# Exploring a minibinder for a Streptomyces DNA cytosine methyltransferase

The target is a DNA cytosine methyltransferase from Streptomyces, possibly one domain of it.

Target sequence: MTTHTDLPVLDLFAGPGGWSEGLRALGLRDVGIEIDPAVCATRVAAGHATIRADVAAHPTAPLRGKVTGLIGSPPCQTFSAAGLRAGNTDLPLCHQALDDLARGRDTRTGLRAACVDPRSLLVVEPLRYALDLRPDWITLEEVPAVLPLFEHTARLLAGVGYSTWTGILNAADFGLAQTRRRAFLIASRTRPATPPEPTHADGGTPDDLFGDGLPPWRTMLDVLG

Starting minibinder: MTEEEKHYDKAIELLFRHPDGMIGIDYNEEGKLVYEYISKGKLHFKDAKELLDYLEEEYKKMQ

The predicted pose of the binder on its target:
């Protein structure tokens, strides 16, 4: 296997291991942070390193210098159609938390308490990790309603030296049988962040927008599938 | 960094080098942080120092 950096990818809200399986197929490792014990057991059984913890409560400092990339897929229940009323009320608090974090202020405890659903605020956690860890690349995924928060996050990341892209991708445009639209944020501090091309048969280009040659659109479609 | 934080930092470093298991963080019945490690069984530790000592010994065996 041709080596890139040996540092793993940090996978926030890791789930049972969809991103982890795609990364392993590319010769990369991840370490997932996941709160649900049963989901963590699934990850461990599949050979994916796991920290069972609340992403919002876990400190970022122990991870400094230990990760090359950051993936985040915060829970989307409050922003889906079924939870839209809570998500709409909580959006301004999420935007405030993003600005506060970028200014070095951690106001999350109070803002979370003010949310109709405290889970809404989890959407800001990838920024908290990214600002402290400064990974070479970042990929975030969510339901389309989250796109304005990803646009805000991207502006803040651009302010600290990341090239960024945000947008909606549909799995059907990449050869998958499913029609599933998702909001994405892609960021890199080592190369221009550009979205994958719609046809996935090529598997990306040698100079992908993620560092170390990772073919990001294939990996993203595997997670979506 | 506190001593607890230093020990946890090193435990995370070992996990990242040897991804065979899981570190879990919980609260005990007294509300204090406790640690778990799961690989071939589930172990509980009262603090990050005990977790670290265990991981260092296990990884020596793997060398």
């Amino acid at each position: 296997m041709t080596t890139h950096t040996d540092l793993p990818v940090l996978d926030l809200f890791a789930g049972p291991g969809g991103w982890s399986e795609g990364l392993r197929a590319l010769g990369l490792r991840d370490v997932g942070i996941e709160i649900d014990p049963a989901v963590c057991a699934t990850r461990v059984a599949a050979g994916h390193a796991t920290i069972r913890a609340d992403v919002a409560a876990h400190p970022t400092a122990p991870l400094r210098g230990k990760v090359t990339g950051l993936i985040g897929s915060p829970p989307c229940q409050t922003f889906s159609a079924a939870g839209l009323r809570a998500g709409n009320t909580d959006l301004p608090l999420c935007h405030q938390a993003l600005d506060d974090l970028a200014r070095g202020r951690d106001t999350r405890t109070g803002l979370r308490a003010a949310c109709v659903d405290p889970r809404s605020l989890l959407v800001v956690e990838p920024l908290r990790y990214a600002l402290d860890l400064r990974p070479d690349w970042i990929t975030l995924e969510e339901v389309p309603a989250v796109l304005p928060l990803f646009e805000h996050t991207a502006r803040l990341l651009a302010g600290v030296g990341y090239s960024t892209w945000t947008g909606i991708l549909n799995a059907a445009d990449f050869g998958l049988a499913q029609t599933r639209r998702r909001a994405f944020l892609i960021a890199s501090r080592t190369r221009p962040a550009t979205p994958p091309e719609p046809t996935h048969a090529d598997g990306g280009t040698p100079d992908d927008l993620f560092g170390d040659g990772l073919p990001p659109w294939r990996t993203m479609l595997d997670v979506l599938g | 960094m506190t001593e607890e934080e230093k020990h946890y930092d090193k435990a995370i470093e070992l996990l990242f080098r040897h991804p065979d298991g899981m570190i879990g963080i919980d609260y005990n019945e007294e509300g204090k942080l406790v640690y778990e490690y799961i690989s071939k069984g589930k172990l509980h530790f009262k603090d990050a120092k005990e977790l670290l000592d265990y991981l260092e010994e296990e990884y020596k065996k793997m060398q």

All structures and binding effects here are computed, and none has been measured in an experiment.

## The first helix and first strand

Step 1. Do Phe16→Gln and Gly24→Leu hurt binding? In the binder's first helix, Phe16 nestles against target Pro8, Val31, Leu63, Lys66 and Val67 and has a backbone hydrogen bond with Arg29. In its first strand, Gly24 only grazes target Arg52.

Prediction: Yes, badly. No reliable binding pose emerges, so the starting design remains the current lead. Glutamine may be too polar for this greasy patch, or leucine may crowd the strand.

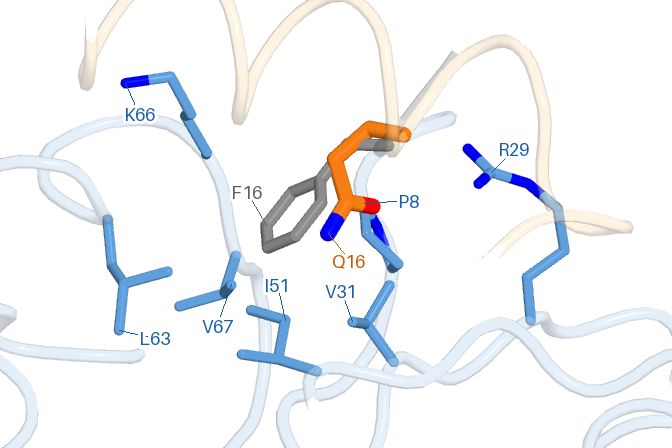
Phe16→Gln overlaid on the earlier pose, with the old side chain gray, the new one orange, and target residues including Pro8, Val31 and Leu63 blue. These views use one predicted model apiece and draw its polar contacts as dashes; the description keeps to bonds found in a majority of the models.

Step 2. What is the effect of Phe16→Tyr and Ile23→Thr? Phe16 occupies that same patch, while Ile23 pairs its backbone with target Thr50 and Arg52.

Prediction: Unfavourable; binding suffers, and the pair is dropped. The pose is too uncertain to interpret, but burying tyrosine's hydroxyl or losing isoleucine's hydrophobic bulk could be costly.

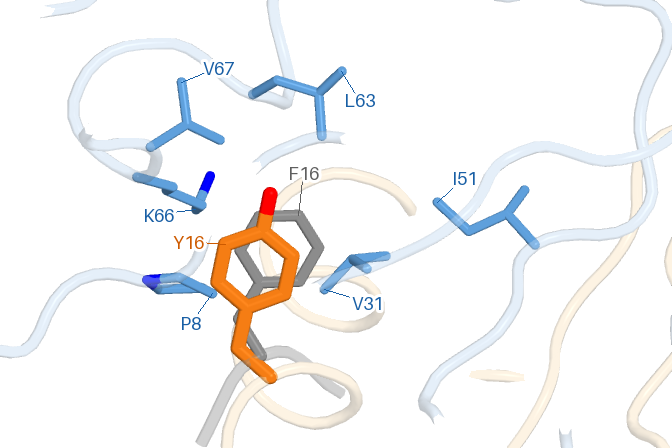
Phe16→Tyr among target Pro8, Val31, Ile51 and Leu63.

Step 3. Is binding preserved with Glu13→Gln and Gly24→Trp? Helix residue Glu13 leans on target Lys66, and Gly24 lies just beside target Arg52.

Prediction: No, it is reduced, and the current lead stands. Both variants that enlarge Gly24 lack a dependable pose, which suggests little room there, although neither changes it alone.

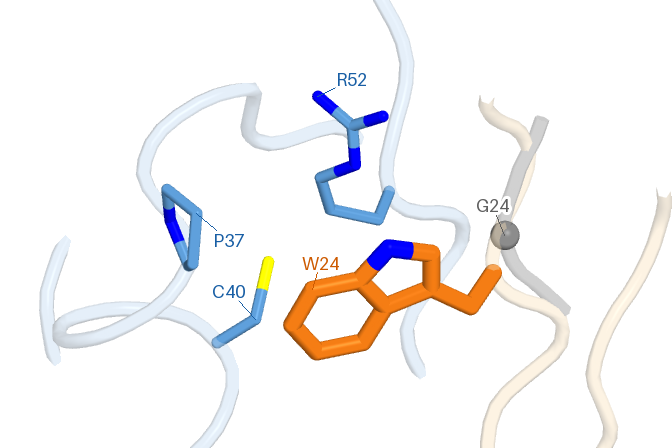
Gly24→Trp beside target Pro37, Cys40 and Arg52.

## The first helix and the loop after it

Step 4. Should Tyr8→His and Pro19→Val go into affinity maturation? Helix residue Tyr8 hydrogen-bonds to target His58 and rests against it and Pro62. In the binder's loop, Pro19 touches target Ala49.

Prediction: No; they seem to undermine binding. His8 keeps target Pro62 but loses His58, while Val19 trades target Ala49 for a backbone hydrogen bond with Arg29. Histidine's shorter reach may outweigh the backbone bonds gained here and nearby.

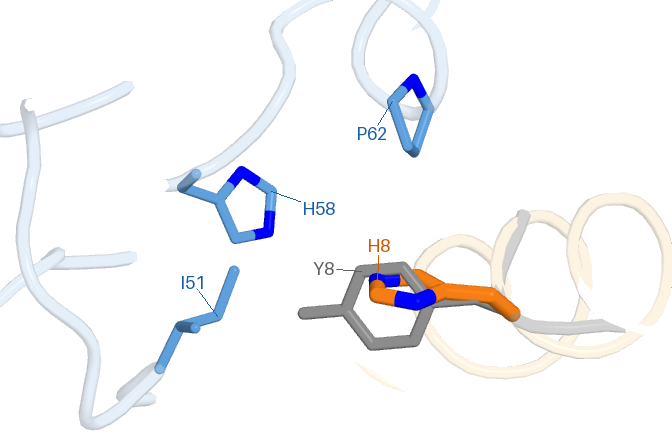
Tyr8→His near target Ile51, His58 and Pro62.

Step 5. Which way do Leu15→Phe and Lys49→Glu shift affinity? Leu15, in the first helix, lies against target Ile51. Lys49, in the second, has no lasting target contact.

Prediction: Sharply upward, making this the current lead. Phe15 spreads across target Ala49, Thr50 and Ile51, while Glu49 still makes no stable contact, and binder Asp9 loses its salt bridge to target Lys66. Broader packing may help, as may extra negative charge near a site rich in arginine; the two cannot be separated here.

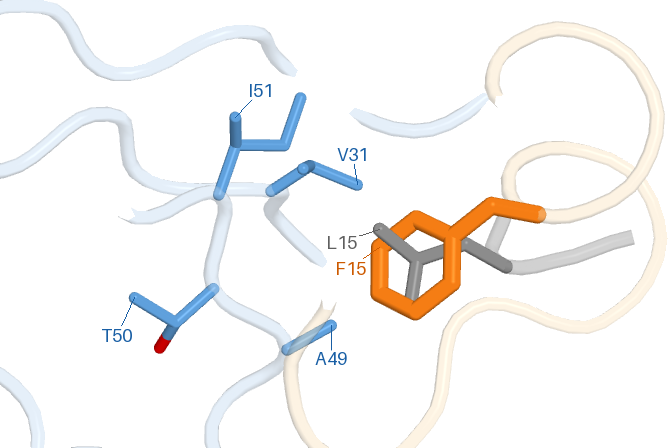
Leu15→Phe with target Val31, Ala49, Thr50 and Ile51.

Step 6. Do Gly21→Val and Glu36→Asp hurt binding? Loop residue Gly21 pairs its backbone with target Thr50, and Glu36, in the second strand, forms a salt bridge with target Arg52.

Prediction: Yes, they hurt, and neither is kept. Both interactions survive and helix contacts merely reshuffle, so the contacts give no clear explanation. Branched valine might strain a turn that suits flexible glycine.

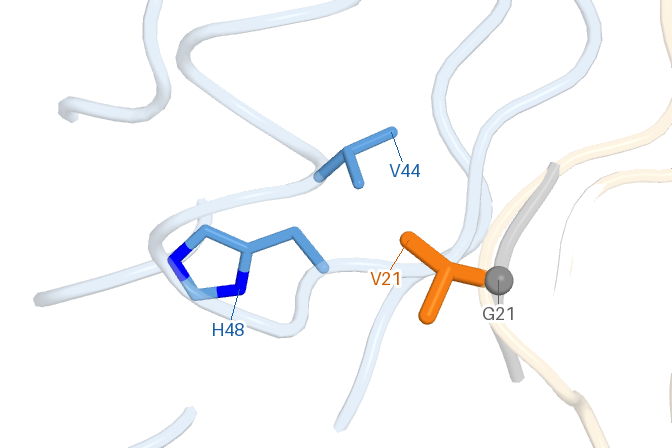
Gly21→Val near target Val44 and His48.

Step 7. How do Glu13→Asp and Pro19→Phe affect binding? In the current lead, Glu13 touches target Pro62 and Lys66, and Pro19 meets target Arg29 and Val31.

Prediction: Favourably; binding improves, and both join the current lead. Asp13 keeps only target Lys66, Phe19 gains a backbone hydrogen bond with target Arg29, and binder Asp9 recovers its salt bridge to target Lys66, adding a backbone bond. The helix and loop may settle better together. Val19 also bonds to target Arg29 in step 4, so that bond alone guarantees little.

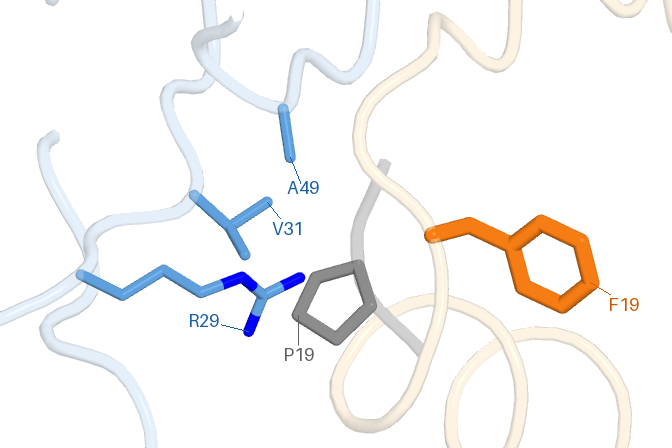
Pro19→Phe beside target Arg29, Val31 and Ala49.

Step 8. Does binding survive Asp20→Gln and Gly21→Gln? In the loop, Asp20 forms a salt bridge with target Arg29, and Gly21 bonds to the backbone of target Thr50.

Prediction: No, it falls steeply, and the pair is discarded. With no trustworthy pose, the cause is uncertain: the loop may miss its charge, glycine's flexibility, or both.

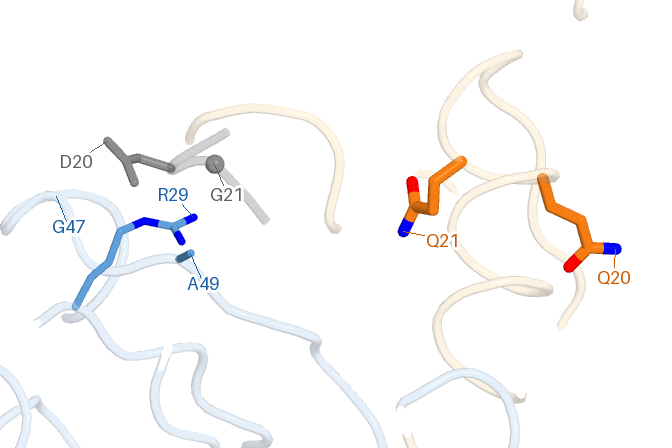
Asp20→Gln and Gly21→Gln overlaid on the earlier pose, near target Arg29, Gly47 and Ala49.

Step 9. Are Asp20→Pro and Met22→Ala worth taking into affinity maturation? Asp20 pairs with target Arg29, while Met22, on the first strand, reaches across target Cys40, Val44, Thr50 and Arg52.

Prediction: Optional; binding seems unaffected, and the current lead stays. Pro20 loses the salt bridge and Ala22 touches only target Thr50, while binder Ile12 picks up target Lys66. The contacts do not readily explain this tolerance, but neither original side chain appears essential.

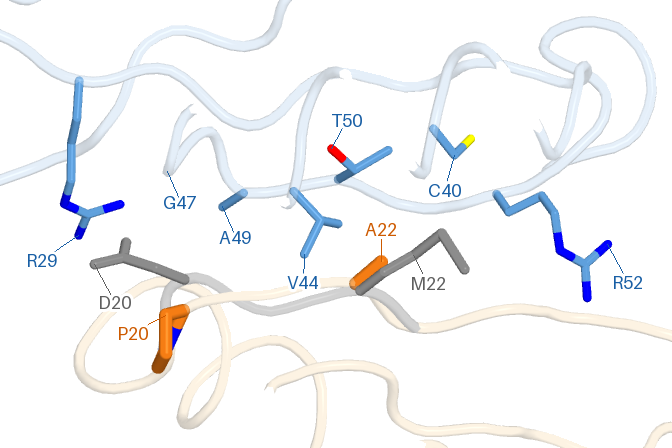
Met22→Ala and Asp20→Pro with target residues including Arg29, Val44 and Thr50.

## Where helix and strands flank the target's strand

Step 10. In which direction do Phe15→Leu and Ile38→Glu move affinity? Phe15 now covers target Ala49 and Thr50, and Ile38, on the second strand, just brushes target Val44 and Arg52.

Prediction: Upward; affinity likely rises, and this becomes the current lead. The restored Leu15 meets target Ile51 and makes a backbone hydrogen bond with Arg29. Glu38 settles against target Val44, and binder Ile12 regains target Ile51. Closer packing or added negative charge could be responsible.

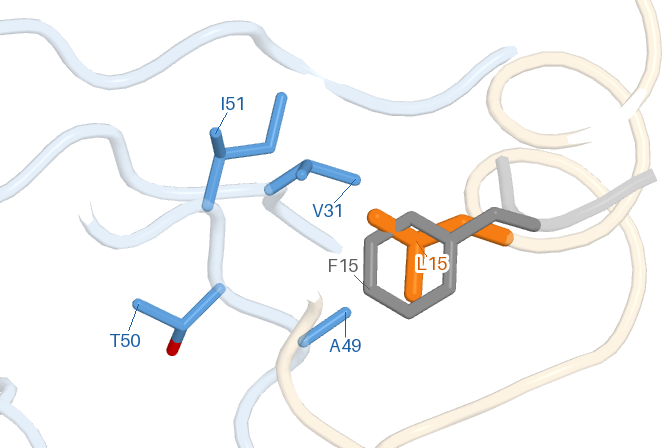
Phe15→Leu with target Val31, Ala49, Thr50 and Ile51.

Step 11. Is binding harmed by Ile12→Tyr and Met22→Gln? Helix residue Ile12 sits against target Ile51 and Pro62, and Met22 covers the patch around target Cys40 and Val44.

Prediction: Yes, severely, so both are dropped. Yet Tyr12 touches more of the target and hydrogen-bonds to its His58, and Gln22 keeps methionine's neighbours. Contacts alone do not explain the decline; tyrosine may crowd the helix, or glutamine may bury a polar group unfavourably.

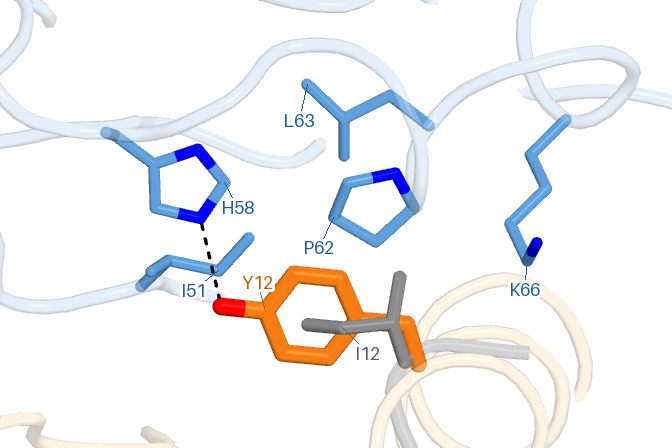
Ile12→Tyr among target Ile51, His58, Pro62, Leu63 and Lys66.

Step 12. What effect do Gly21→Tyr and Met22→Trp have? Gly21 supplies a backbone bond to target Thr50, next to where Met22 lies over target Cys40 and Val44.

Prediction: Strongly unfavourable; the current lead holds. The binder shifts, with Tyr21 touching target Gly47 and Trp22 moving to target Val31, Ala49 and Ile51 while taking over the Thr50 bond. Binder Ile12 and Leu15 both lose target Ile51, suggesting that the large rings displace the helix.

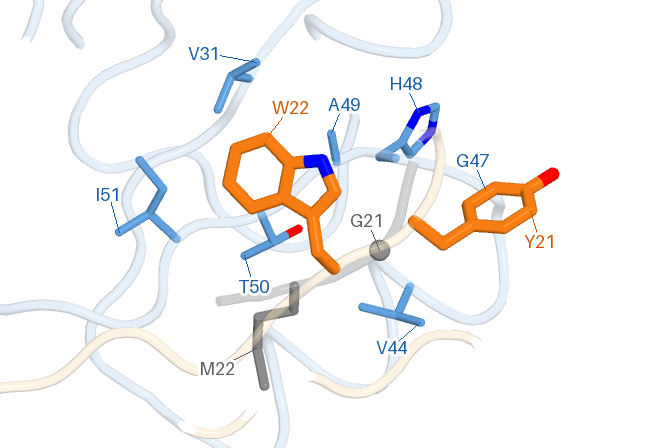
Met22→Trp and Gly21→Tyr with target residues including Val31, Gly47 and Ile51.

Step 13. Is binding retained with Leu15→Pro and Asp26→Arg? Leu15 contacts target Ile51 and Arg29, and Asp26, on the first strand, forms a salt bridge with target Arg52.

Prediction: No, it is greatly reduced, and neither carries forward. Pro15 only skims the target, Arg26 has no stable partner, and the binder's loop loses bonds to target Arg29. Proline probably distorts the helix, while arginine may repel target Arg52.

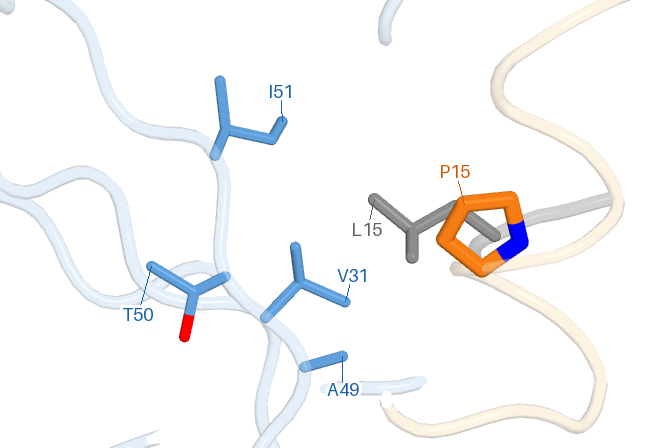
Leu15→Pro near target Val31, Ala49, Thr50 and Ile51.

## Around target Arg29 and the hydrophobic patch

Step 14. Should affinity maturation include Leu15→Phe and Ser39→Lys? Leu15 again starts against target Ile51 and Arg29, while loop residue Ser39 scarcely reaches target Val44.

Prediction: Optional; binding looks similar, and the current lead is kept. Phe15 moves onto target Ala49 and Thr50, Lys39 stays peripheral, and binder Asp20 loses its salt bridge. Together with steps 5 and 10, this suggests that position 15 accepts either hydrophobic residue.

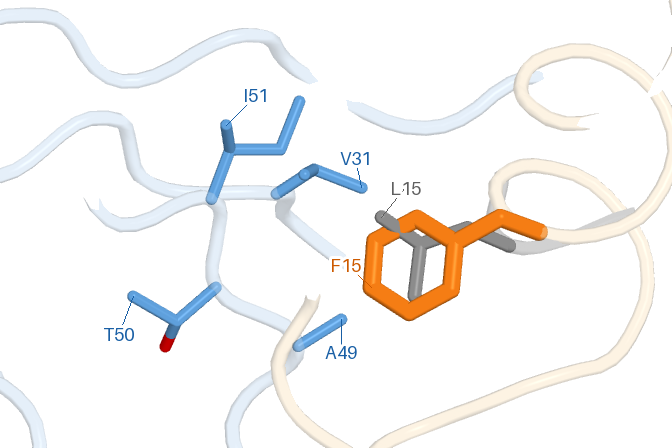
Leu15→Phe beside target Val31, Ala49, Thr50 and Ile51.

Step 15. Which way does affinity move with Asp20→Asn and Val34→Thr? Asp20 pairs with target Arg29 and touches Gly47. Val34, on the second strand, has no regular target partner.

Prediction: Neither way; affinity is likely unchanged, and the current lead stays. Asn20 hydrogen-bonds to target Arg29 and keeps Gly47, while Thr34 remains uninvolved. As in step 9, the charge at position 20 seems dispensable.

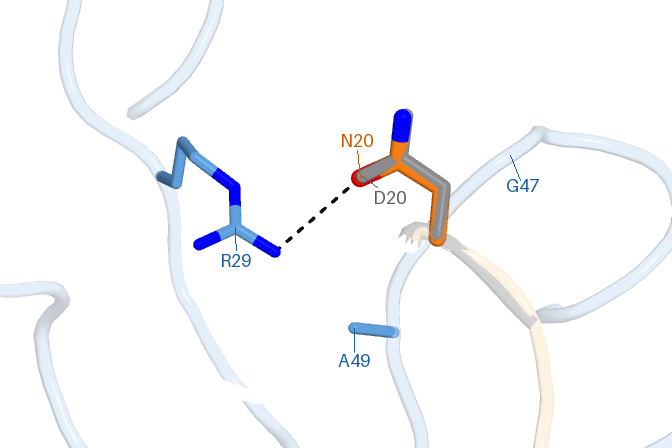
Asp20→Asn with target Arg29, Gly47 and Ala49.

Step 16. Do Asp9→Arg and Phe16→Val weaken binding? Helix residue Asp9 holds target Lys66 through a salt bridge and a backbone bond. Phe16 fills its hydrophobic patch, which now includes target Leu10 and Ile51.

Prediction: No, binding is essentially unchanged, and the current lead remains. Val16 retains only target Pro8 and the Arg29 backbone bond. Arg9 keeps its backbone bond and touches target Pro62, though it approaches the target's positive Arg64. A new salt bridge from binder Asp13 to target Lys66 may compensate, and being nonpolar may matter more than size at position 16.

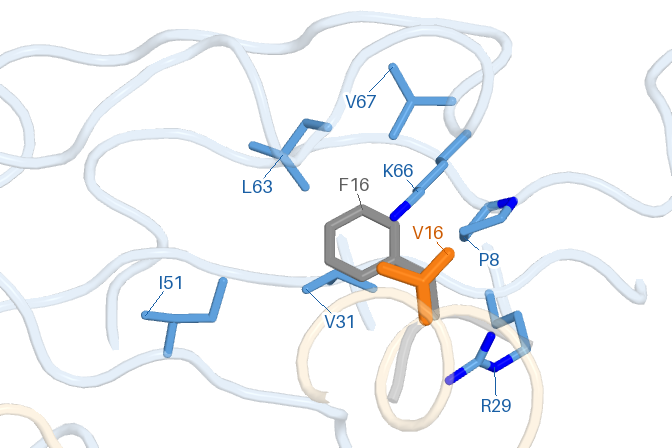
Phe16→Val among target residues including Pro8, Arg29, Val31 and Lys66.

## The whole interface

The best design comes from step 10 and is predicted to bind far better than the start. It carries Glu13→Asp, Pro19→Phe, Ile38→Glu and Lys49→Glu.

Final sequence: MTEEEKHYDKAIDLLFRHFDGMIGIDYNEEGKLVYEYESKGKLHFKDAEELLDYLEEEYKKMQ

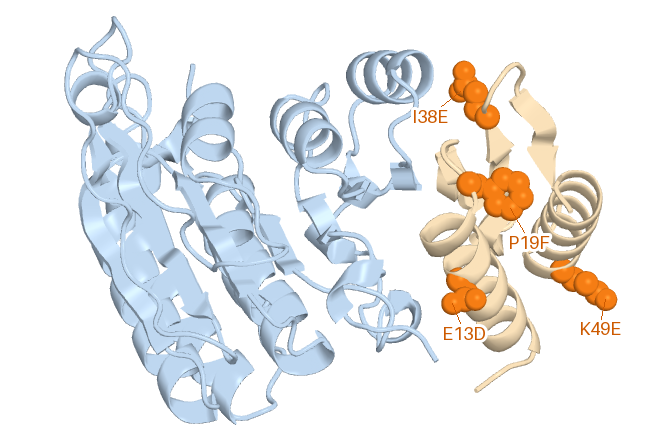
The final complex, with the target pale blue, the binder pale orange, and side chains that differ from the start as orange spheres.

Because replacements come in pairs, preferences at single positions are inferences. The predictions favor a binder whose backbone at Gly21, Ile23 and Ile25 pairs with target Thr50 and Arg52. Alongside it, the helix presents Tyr8 to target His58 and nonpolar side chains to the surface around target Ile51: isoleucine at 12, leucine or phenylalanine at 15, and phenylalanine, or perhaps valine, at 16.

The favored designs also place acidic Asp26 and Glu36 by target Arg52, and an acid at 9 or 13 by target Lys66. Binder position 20 is forgiving, and 22 accepts methionine or, apparently, alanine. The predictions argue against enlarging Gly21 or Gly24, adding polar groups at 12 or 16, using glutamine or tryptophan at 22, putting proline at 15, and reversing the charge at 26.